# Mutational Analysis of a Minibinder Against a RusA Family Endodeoxyribonuclease

The target was a RusA family crossover junction endodeoxyribonuclease from Bacillales.

Target sequence: MTEKKIQQLNHFNFTVYIKAVSSGRPFVNKNGGVFDSKAYQNFKEQIDETIKRDIGYAIDNYRNIVNKANGFKIDIKCGYQIANSEFWGLPKITRPDADNTIKPIFDQILGRLGIEDSQIFNVNFEKVYANENYIEIDVTTYKIAEYHSKKKNKTSRKKQQKNENIERKLTEFRKKRGFI

Starting minibinder sequence: MSLFERARERGIEGVTRIRISLRKDSALIFLRSMKFPGASEDAFDVDFEELKDYIREEQIKYAKRVDPSGPPPEVEAEVYVEDGELKIEIAIAY

Predicted starting complex, target first:
Amino acid sequence: MTEKKIQQLNHFNFTVYIKAVSSGRPFVNKNGGVFDSKAYQNFKEQIDETIKRDIGYAIDNYRNIVNKANGFKIDIKCGYQIANSEFWGLPKITRPDADNTIKPIFDQILGRLGIEDSQIFNVNFEKVYANENYIEIDVTTYKIAEYHSKKKNKTSRKKQQKNENIERKLTEFRKKRGFI
Amino acid sequence: MSLFERARERGIEGVTRIRISLRKDSALIFLRSMKFPGASEDAFDVDFEELKDYIREEQIKYAKRVDPSGPPPEVEAEVYVEDGELKIEIAIAY
Repeated sequence: MTEKKIQQLNHFNFTVYIKAVSSGRPFVNKNGGVFDSKAYQNFKEQIDETIKRDIGYAIDNYRNIVNKANGFKIDIKCGYQIANSEFWGLPKITRPDADNTIKPIFDQILGRLGIEDSQIFNVNFEKVYANENYIEIDVTTYKIAEYHSKKKNKTSRKKQQKNENIERKLTEFRKKRGFI
Repeated sequence: MSLFERARERGIEGVTRIRISLRKDSALIFLRSMKFPGASEDAFDVDFEELKDYIREEQIKYAKRVDPSGPPPEVEAEVYVEDGELKIEIAIAY
């Protein structure tokens, strides 16, 4: 029997009814506080409430499936409400930009599932006109052969420790401001 | 009319849908993580009607904990095996 280097495991899909937004560019005030736009702050509050109420129980249980995997394909489809029904289902070719829309979804939704950004090896993103605003997410989980470096030197370990300390401080800072 | 029929007729509007497809070994892990009392070593040989009721009741309880003053959601679930995988579908409306 040939051992597989990449194995598809499980799949799940869900939809939340919220308008996807651009993250925008955060500000740093003179006290060192990180400042998101008001629109992005409102999105973070809305998505947290929607997930907790509607699908939070199911999402909390998804973590046990995610923990068995180390690689992910993510398909995201965002519906943007428009009154003209002739456009429903057609691609939306106006703002927000796809790259600026993907990051809030990774941070506010996929992070709740326990998916680290580095583990996502394939992303498909669509935005369409629709009858309602929505975000539909499809997750396929994989077990993938891992590469392990056999050498590390002292300089590399010091840099890694410094980076980990910086990331820890940033995480604590974001937690304080409600980013996570 | 069921929530799943309402979703199909109206597209995505008004009904949150969750769809899950689990290999047998993952299905056992998932059922145990939900603390489903009817979980067994063969996850495909559980009482699907009991599982559907459990999922619906647990989702409603969770919604009440998150928003105690809000109305309870309507919840329906479907459970079946297809192509060697356990399929769980949940529809939720407020």

All structures were predicted, and every binding outcome was computed from their interfaces rather than measured.

## The third helix, first strand and C-terminus

The first candidate, E58F/G70W, replaced binder Glu58, which rested against target Tyr57, and Gly70, a loop residue with no stable partner. The pair was predicted to be damaging relative to the starting design. No reliable binding mode emerged, leaving the cause unclear.

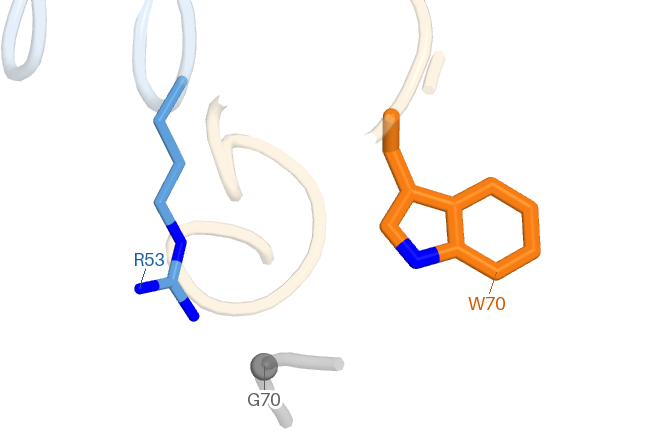
G70W overlaid on the earlier pose near target Arg53, with the old residue gray, the new one orange and the target blue. Only one of the repeated predictions is pictured each time, with dashes for its possible hydrogen bonds; the text goes by what most predictions agree on, which may be fewer bonds.

V15I/R19Y altered the binder's first strand, where Val15 hydrogen-bonded through its backbone to target Tyr17, and Arg19 bonded to target Asn13 and formed a salt bridge with Glu136. These mutations were computed to be unfavorable. The complex became uncertain, perhaps partly because tyrosine cannot supply arginine's charge.

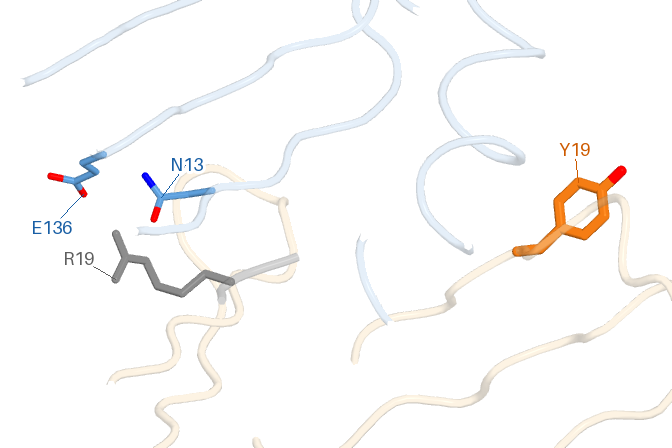
R19Y overlaid on the earlier pose, with target Asn13 and Glu136.

E58I/Y94W changed Glu58, the neighbor of target Tyr57, and the terminal Tyr94, which lay against target Arg53 and hydrogen-bonded to its backbone. It was predicted to diminish binding. The binder could not be placed reliably; loss of the tyrosine hydroxyl may have contributed.

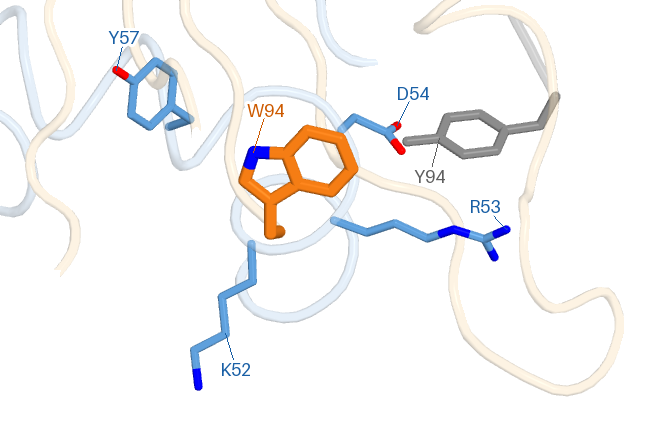
Y94W superimposed on the earlier pose, among target Lys52, Arg53, Asp54 and Tyr57.

Y62A/Y94L exchanged two binder tyrosines, one covering target Gly56 and Tyr57 and the other engaging Arg53. The predicted effect was harmful. No convincing complex formed, possibly because the smaller aliphatic side chains covered less of the target helix.

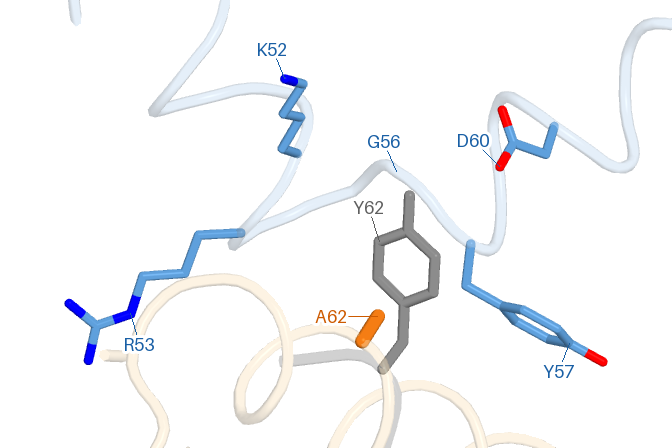
Y62A overlaid on the earlier pose, near target Gly56 and Tyr57.

## The strand pairing and its surroundings

In S21H/S33L, the first serine had paired backbones with target His11, while the second had hydrogen-bonded to target Asn61 and Asn64. This candidate was predicted to be deleterious. Its placement was unresolved, although leucine's inability to form side-chain hydrogen bonds offered one explanation.

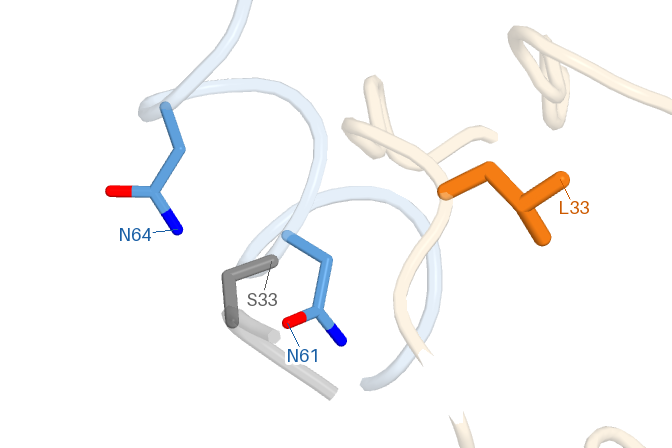
S33L superimposed on the earlier pose, with target Asn61 and Asn64.

I12Y/Y94W replaced loop residue Ile12, which grazed target Tyr17, and Tyr94, the partner of target Arg53. The combination was computed to be unfavorable and gave no dependable pose. Every candidate lacking Tyr94 had fared poorly, though always with a second mutation.

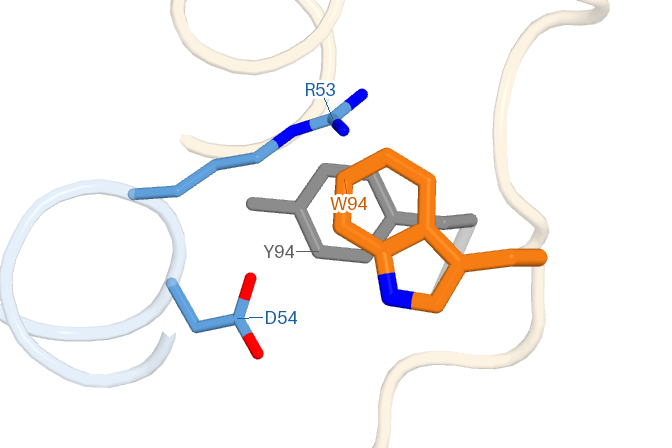
Y94W overlaid on the earlier pose, beside target Arg53 and Asp54.

R17W/I20A involved Arg17, whose backbone paired with target Thr15, and Ile20, which leaned on target Tyr62. The mutations were predicted to be damaging, and the starting design remained the current lead. The binding mode was uncertain, but alanine plausibly left a gap in the hydrophobic packing.

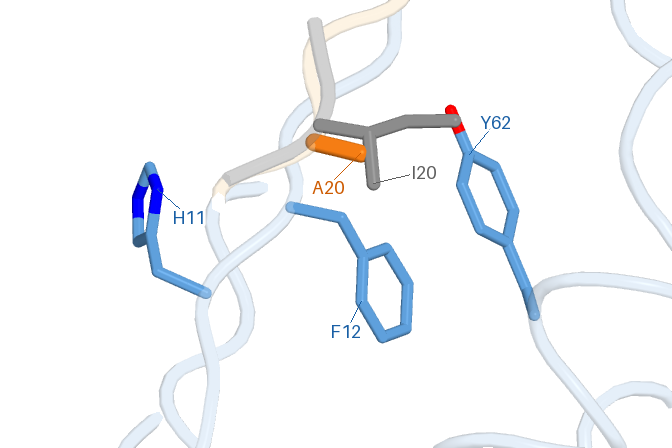
I20A with target His11, Phe12 and Tyr62.

G14P/E85Y changed Gly14, a loop residue without a lasting contact, and Glu85, which brushed target Leu9 from the third strand. It was predicted to boost binding greatly and became the current lead, with both mutations carried forward. Pro14 settled against target Tyr17, while Tyr85 lightly touched target Gln8 and Leu9. Proline may also have stiffened the approach to the first strand, but neither mutation was tested alone.

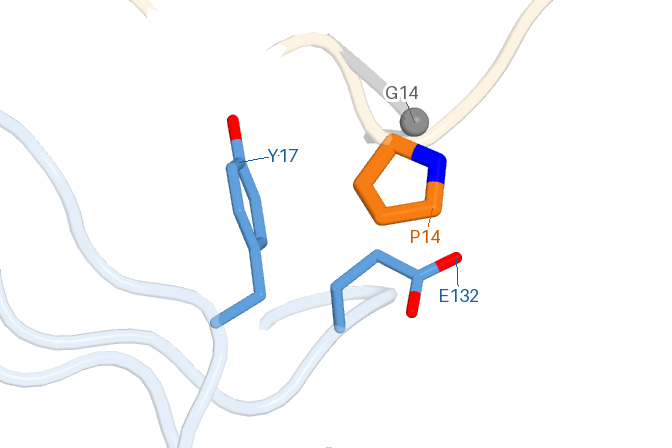
G14P with target Tyr17 and Glu132.

E13L/I92A altered Glu13, which had no persistent partner in the current lead, and Ile92, which skimmed target Asp54. The predicted effect was severely harmful, and no reliable complex was found. Such sparse contacts did not explain the loss.

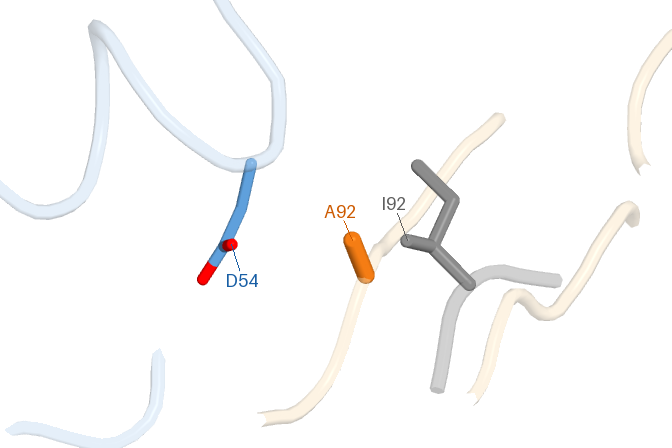
I92A overlaid on the earlier pose, beside target Asp54.

R23Q/D67E modified two binder loops. Arg23 had lain against target Leu9 and bonded through its backbone to Asn10, whereas Asp67 had no regular contact. The pair was computed to be unfavorable. Yet Gln23 kept those interactions and added hydrogen bonds to the backbone of target Gln8 and Leu9, and Glu67 formed a salt bridge with target Arg53. These polar contacts may not have repaid the cost of displacing water.

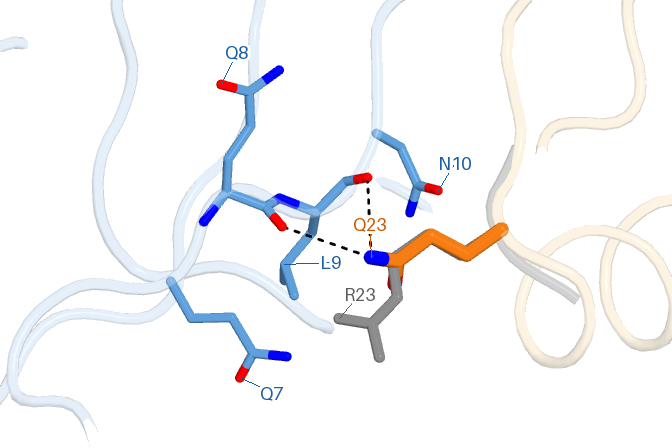
R23Q with target Gln7, Gln8, Leu9 and Asn10.

## The helical face and adjoining loops

S33Y/Y62S replaced Ser33, hydrogen-bonded to target Asn61, and Tyr62, seated on target Gly56 and Tyr57. It was predicted to diminish binding sharply. Without a trustworthy pose, crowding at binder position 33 and lost packing at 62 remained conjectures.

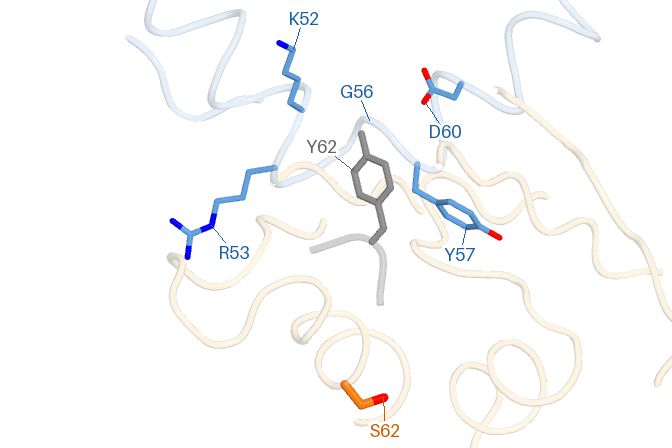
Y62S superimposed on the earlier pose, near target Gly56 and Tyr57.

P14V/R23W exchanged the proline against target Tyr17 and the arginine beside target Leu9 and Asn10. This candidate was predicted to be strongly deleterious. It had no well-defined placement, conceivably because one loop lost rigidity while the other had to accommodate a bulky ring.

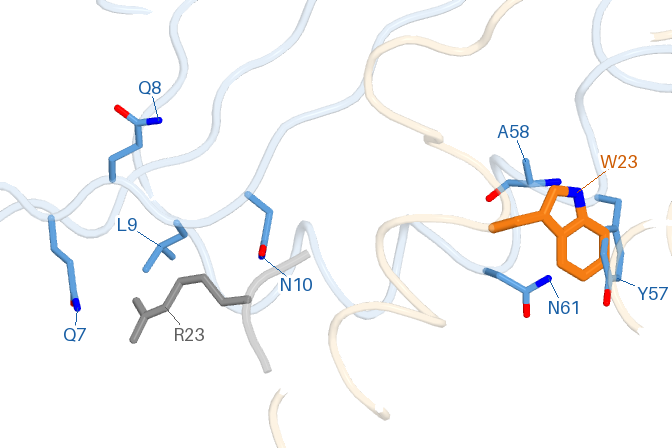
R23W overlaid on the earlier pose, with target residues including Gln8, Leu9 and Asn10.

F30Y/S33E lay in the binder's second helix, where Phe30 nestled among target Asn61, Tyr62 and Ile65, and Ser33 bonded to Asn61. It was computed to be highly unfavorable. Tyr30 retained only Asn61, and Glu33 merely grazed target Asn61 and Asn64. Elsewhere, binder Arg19 lost its salt bridge to target Glu136, and binder Val66 parted from target Lys52. Added bulk and polarity probably disturbed a close fit.

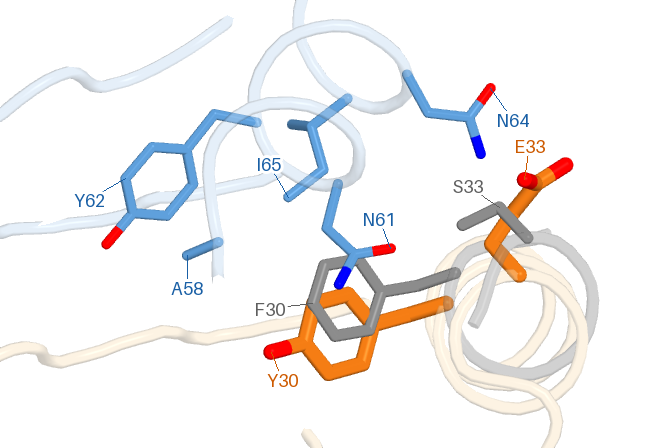
F30Y/S33E with target Ala58, Asn61, Tyr62, Asn64 and Ile65.

L22V/Q59I replaced Leu22, which contacted target Asn10 and Ile65, and Gln59, which hydrogen-bonded to the backbone of target Asp54. The predicted effect was very damaging. Val22 scarcely reached leucine's partners, and Ile59 traded the hydrogen bond for contact with target Tyr57. Binder Ser26 and Glu58 also lost their respective contacts with target Asn10 and Tyr57, suggesting that the disturbance spread.

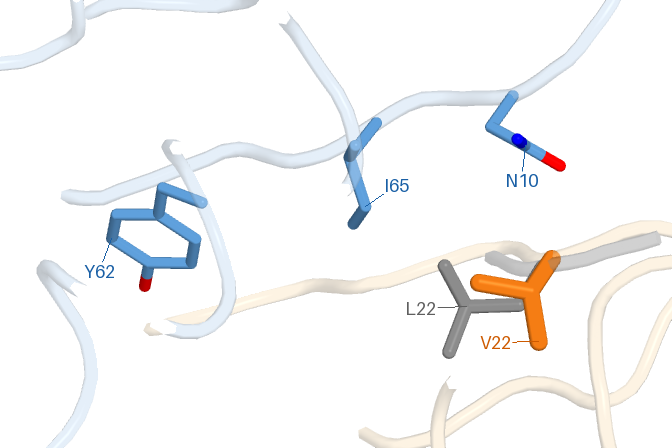
L22V with target Asn10, Tyr62 and Ile65.

M34Y/D67Y put tyrosines in place of Met34, whose backbone bonded to target Asn61, and the unengaged Asp67. It was predicted to be markedly harmful. No credible pose resulted; a rigid ring may have fitted poorly where flexible methionine had been.

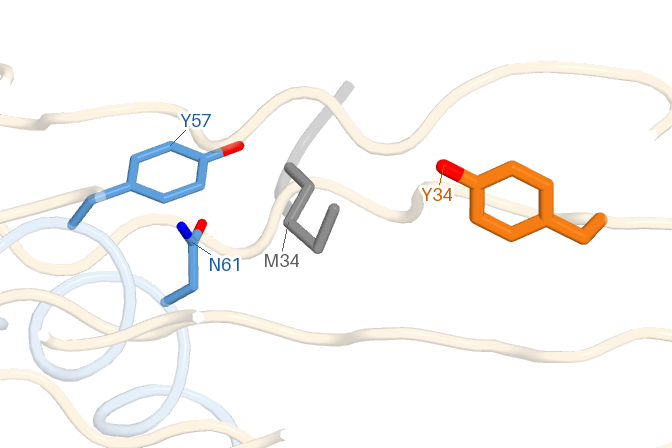
M34Y overlaid on the earlier pose, with target Tyr57 and Asn61.

R23T/Y62M changed Arg23, which contacted target Leu9 and Asn10, and Tyr62, which covered target Gly56 and Tyr57. The pair was predicted to be beneficial and became the current lead. Thr23 preserved both interactions, and Met62 still lay against Tyr57. Binder Arg17 gained a hydrogen bond to target Tyr17, and binder Met34 and Ile92 gained packing against target Tyr57 and Asp54, respectively, although binder Leu22 lost target Ile65. The less bulky side chains may have let the binder settle more closely, but their contributions could not be separated.

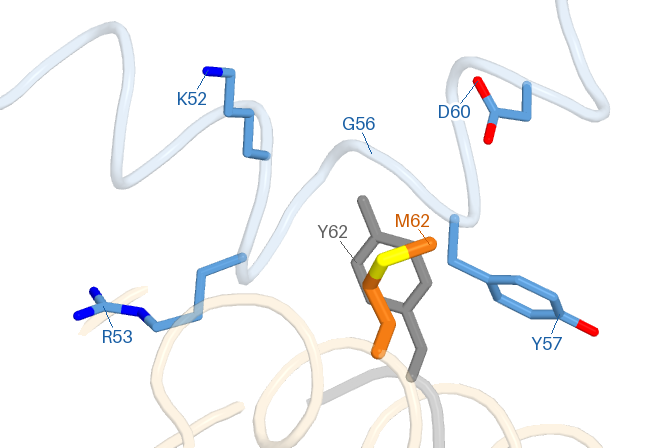
Y62M with target Lys52, Arg53, Gly56, Tyr57 and Asp60.

## The interface as a whole

The best design overall carried G14P/R23T/Y62M/E85Y. Together these mutations were predicted to be highly advantageous over the start, and the interface was modelled with confidence.

Final sequence: MSLFERARERGIEPVTRIRISLTKDSALIFLRSMKFPGASEDAFDVDFEELKDYIREEQIKMAKRVDPSGPPPEVEAEVYVEDGYLKIEIAIAY

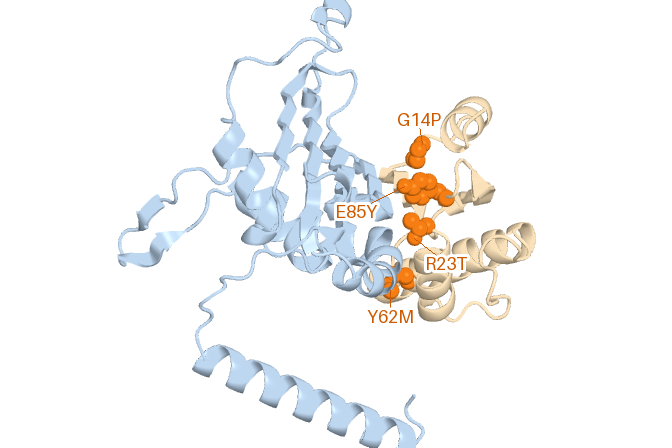
The final complex, with the target pale blue, the binder pale orange and the mutated side chains as orange spheres.

The predictions favored a binder whose residues 15, 17, 19 and 21 paired backbones with target Tyr17, Thr15, Asn13 and His11. Alongside, hydrophobic binder residues Ile18, Ile20 and Phe30 covered target Phe12, Ile55, Tyr62 and Ile65. Binder Pro14 preceded this strand, while Leu22, Thr23 and Tyr85 met target Leu9 or Asn10 at its other end.

On the binder's helices, the predictions favored a small polar residue at 33 for target Asn61 and Asn64, and flexible nonpolar side chains at 34 and 62 for target Tyr57. Binder Gln59 and the terminal Tyr94 supplied hydrogen bonds to target Arg53 and Asp54.

Because mutations came in pairs, these preferences remained inferences. Within that limit, the predictions argued against enlarging binder Ser33, shortening Ile20 or Leu22, reducing position 62 to alanine or serine, replacing Tyr94, or introducing aromatic rings at positions 17, 19, 23 and 34.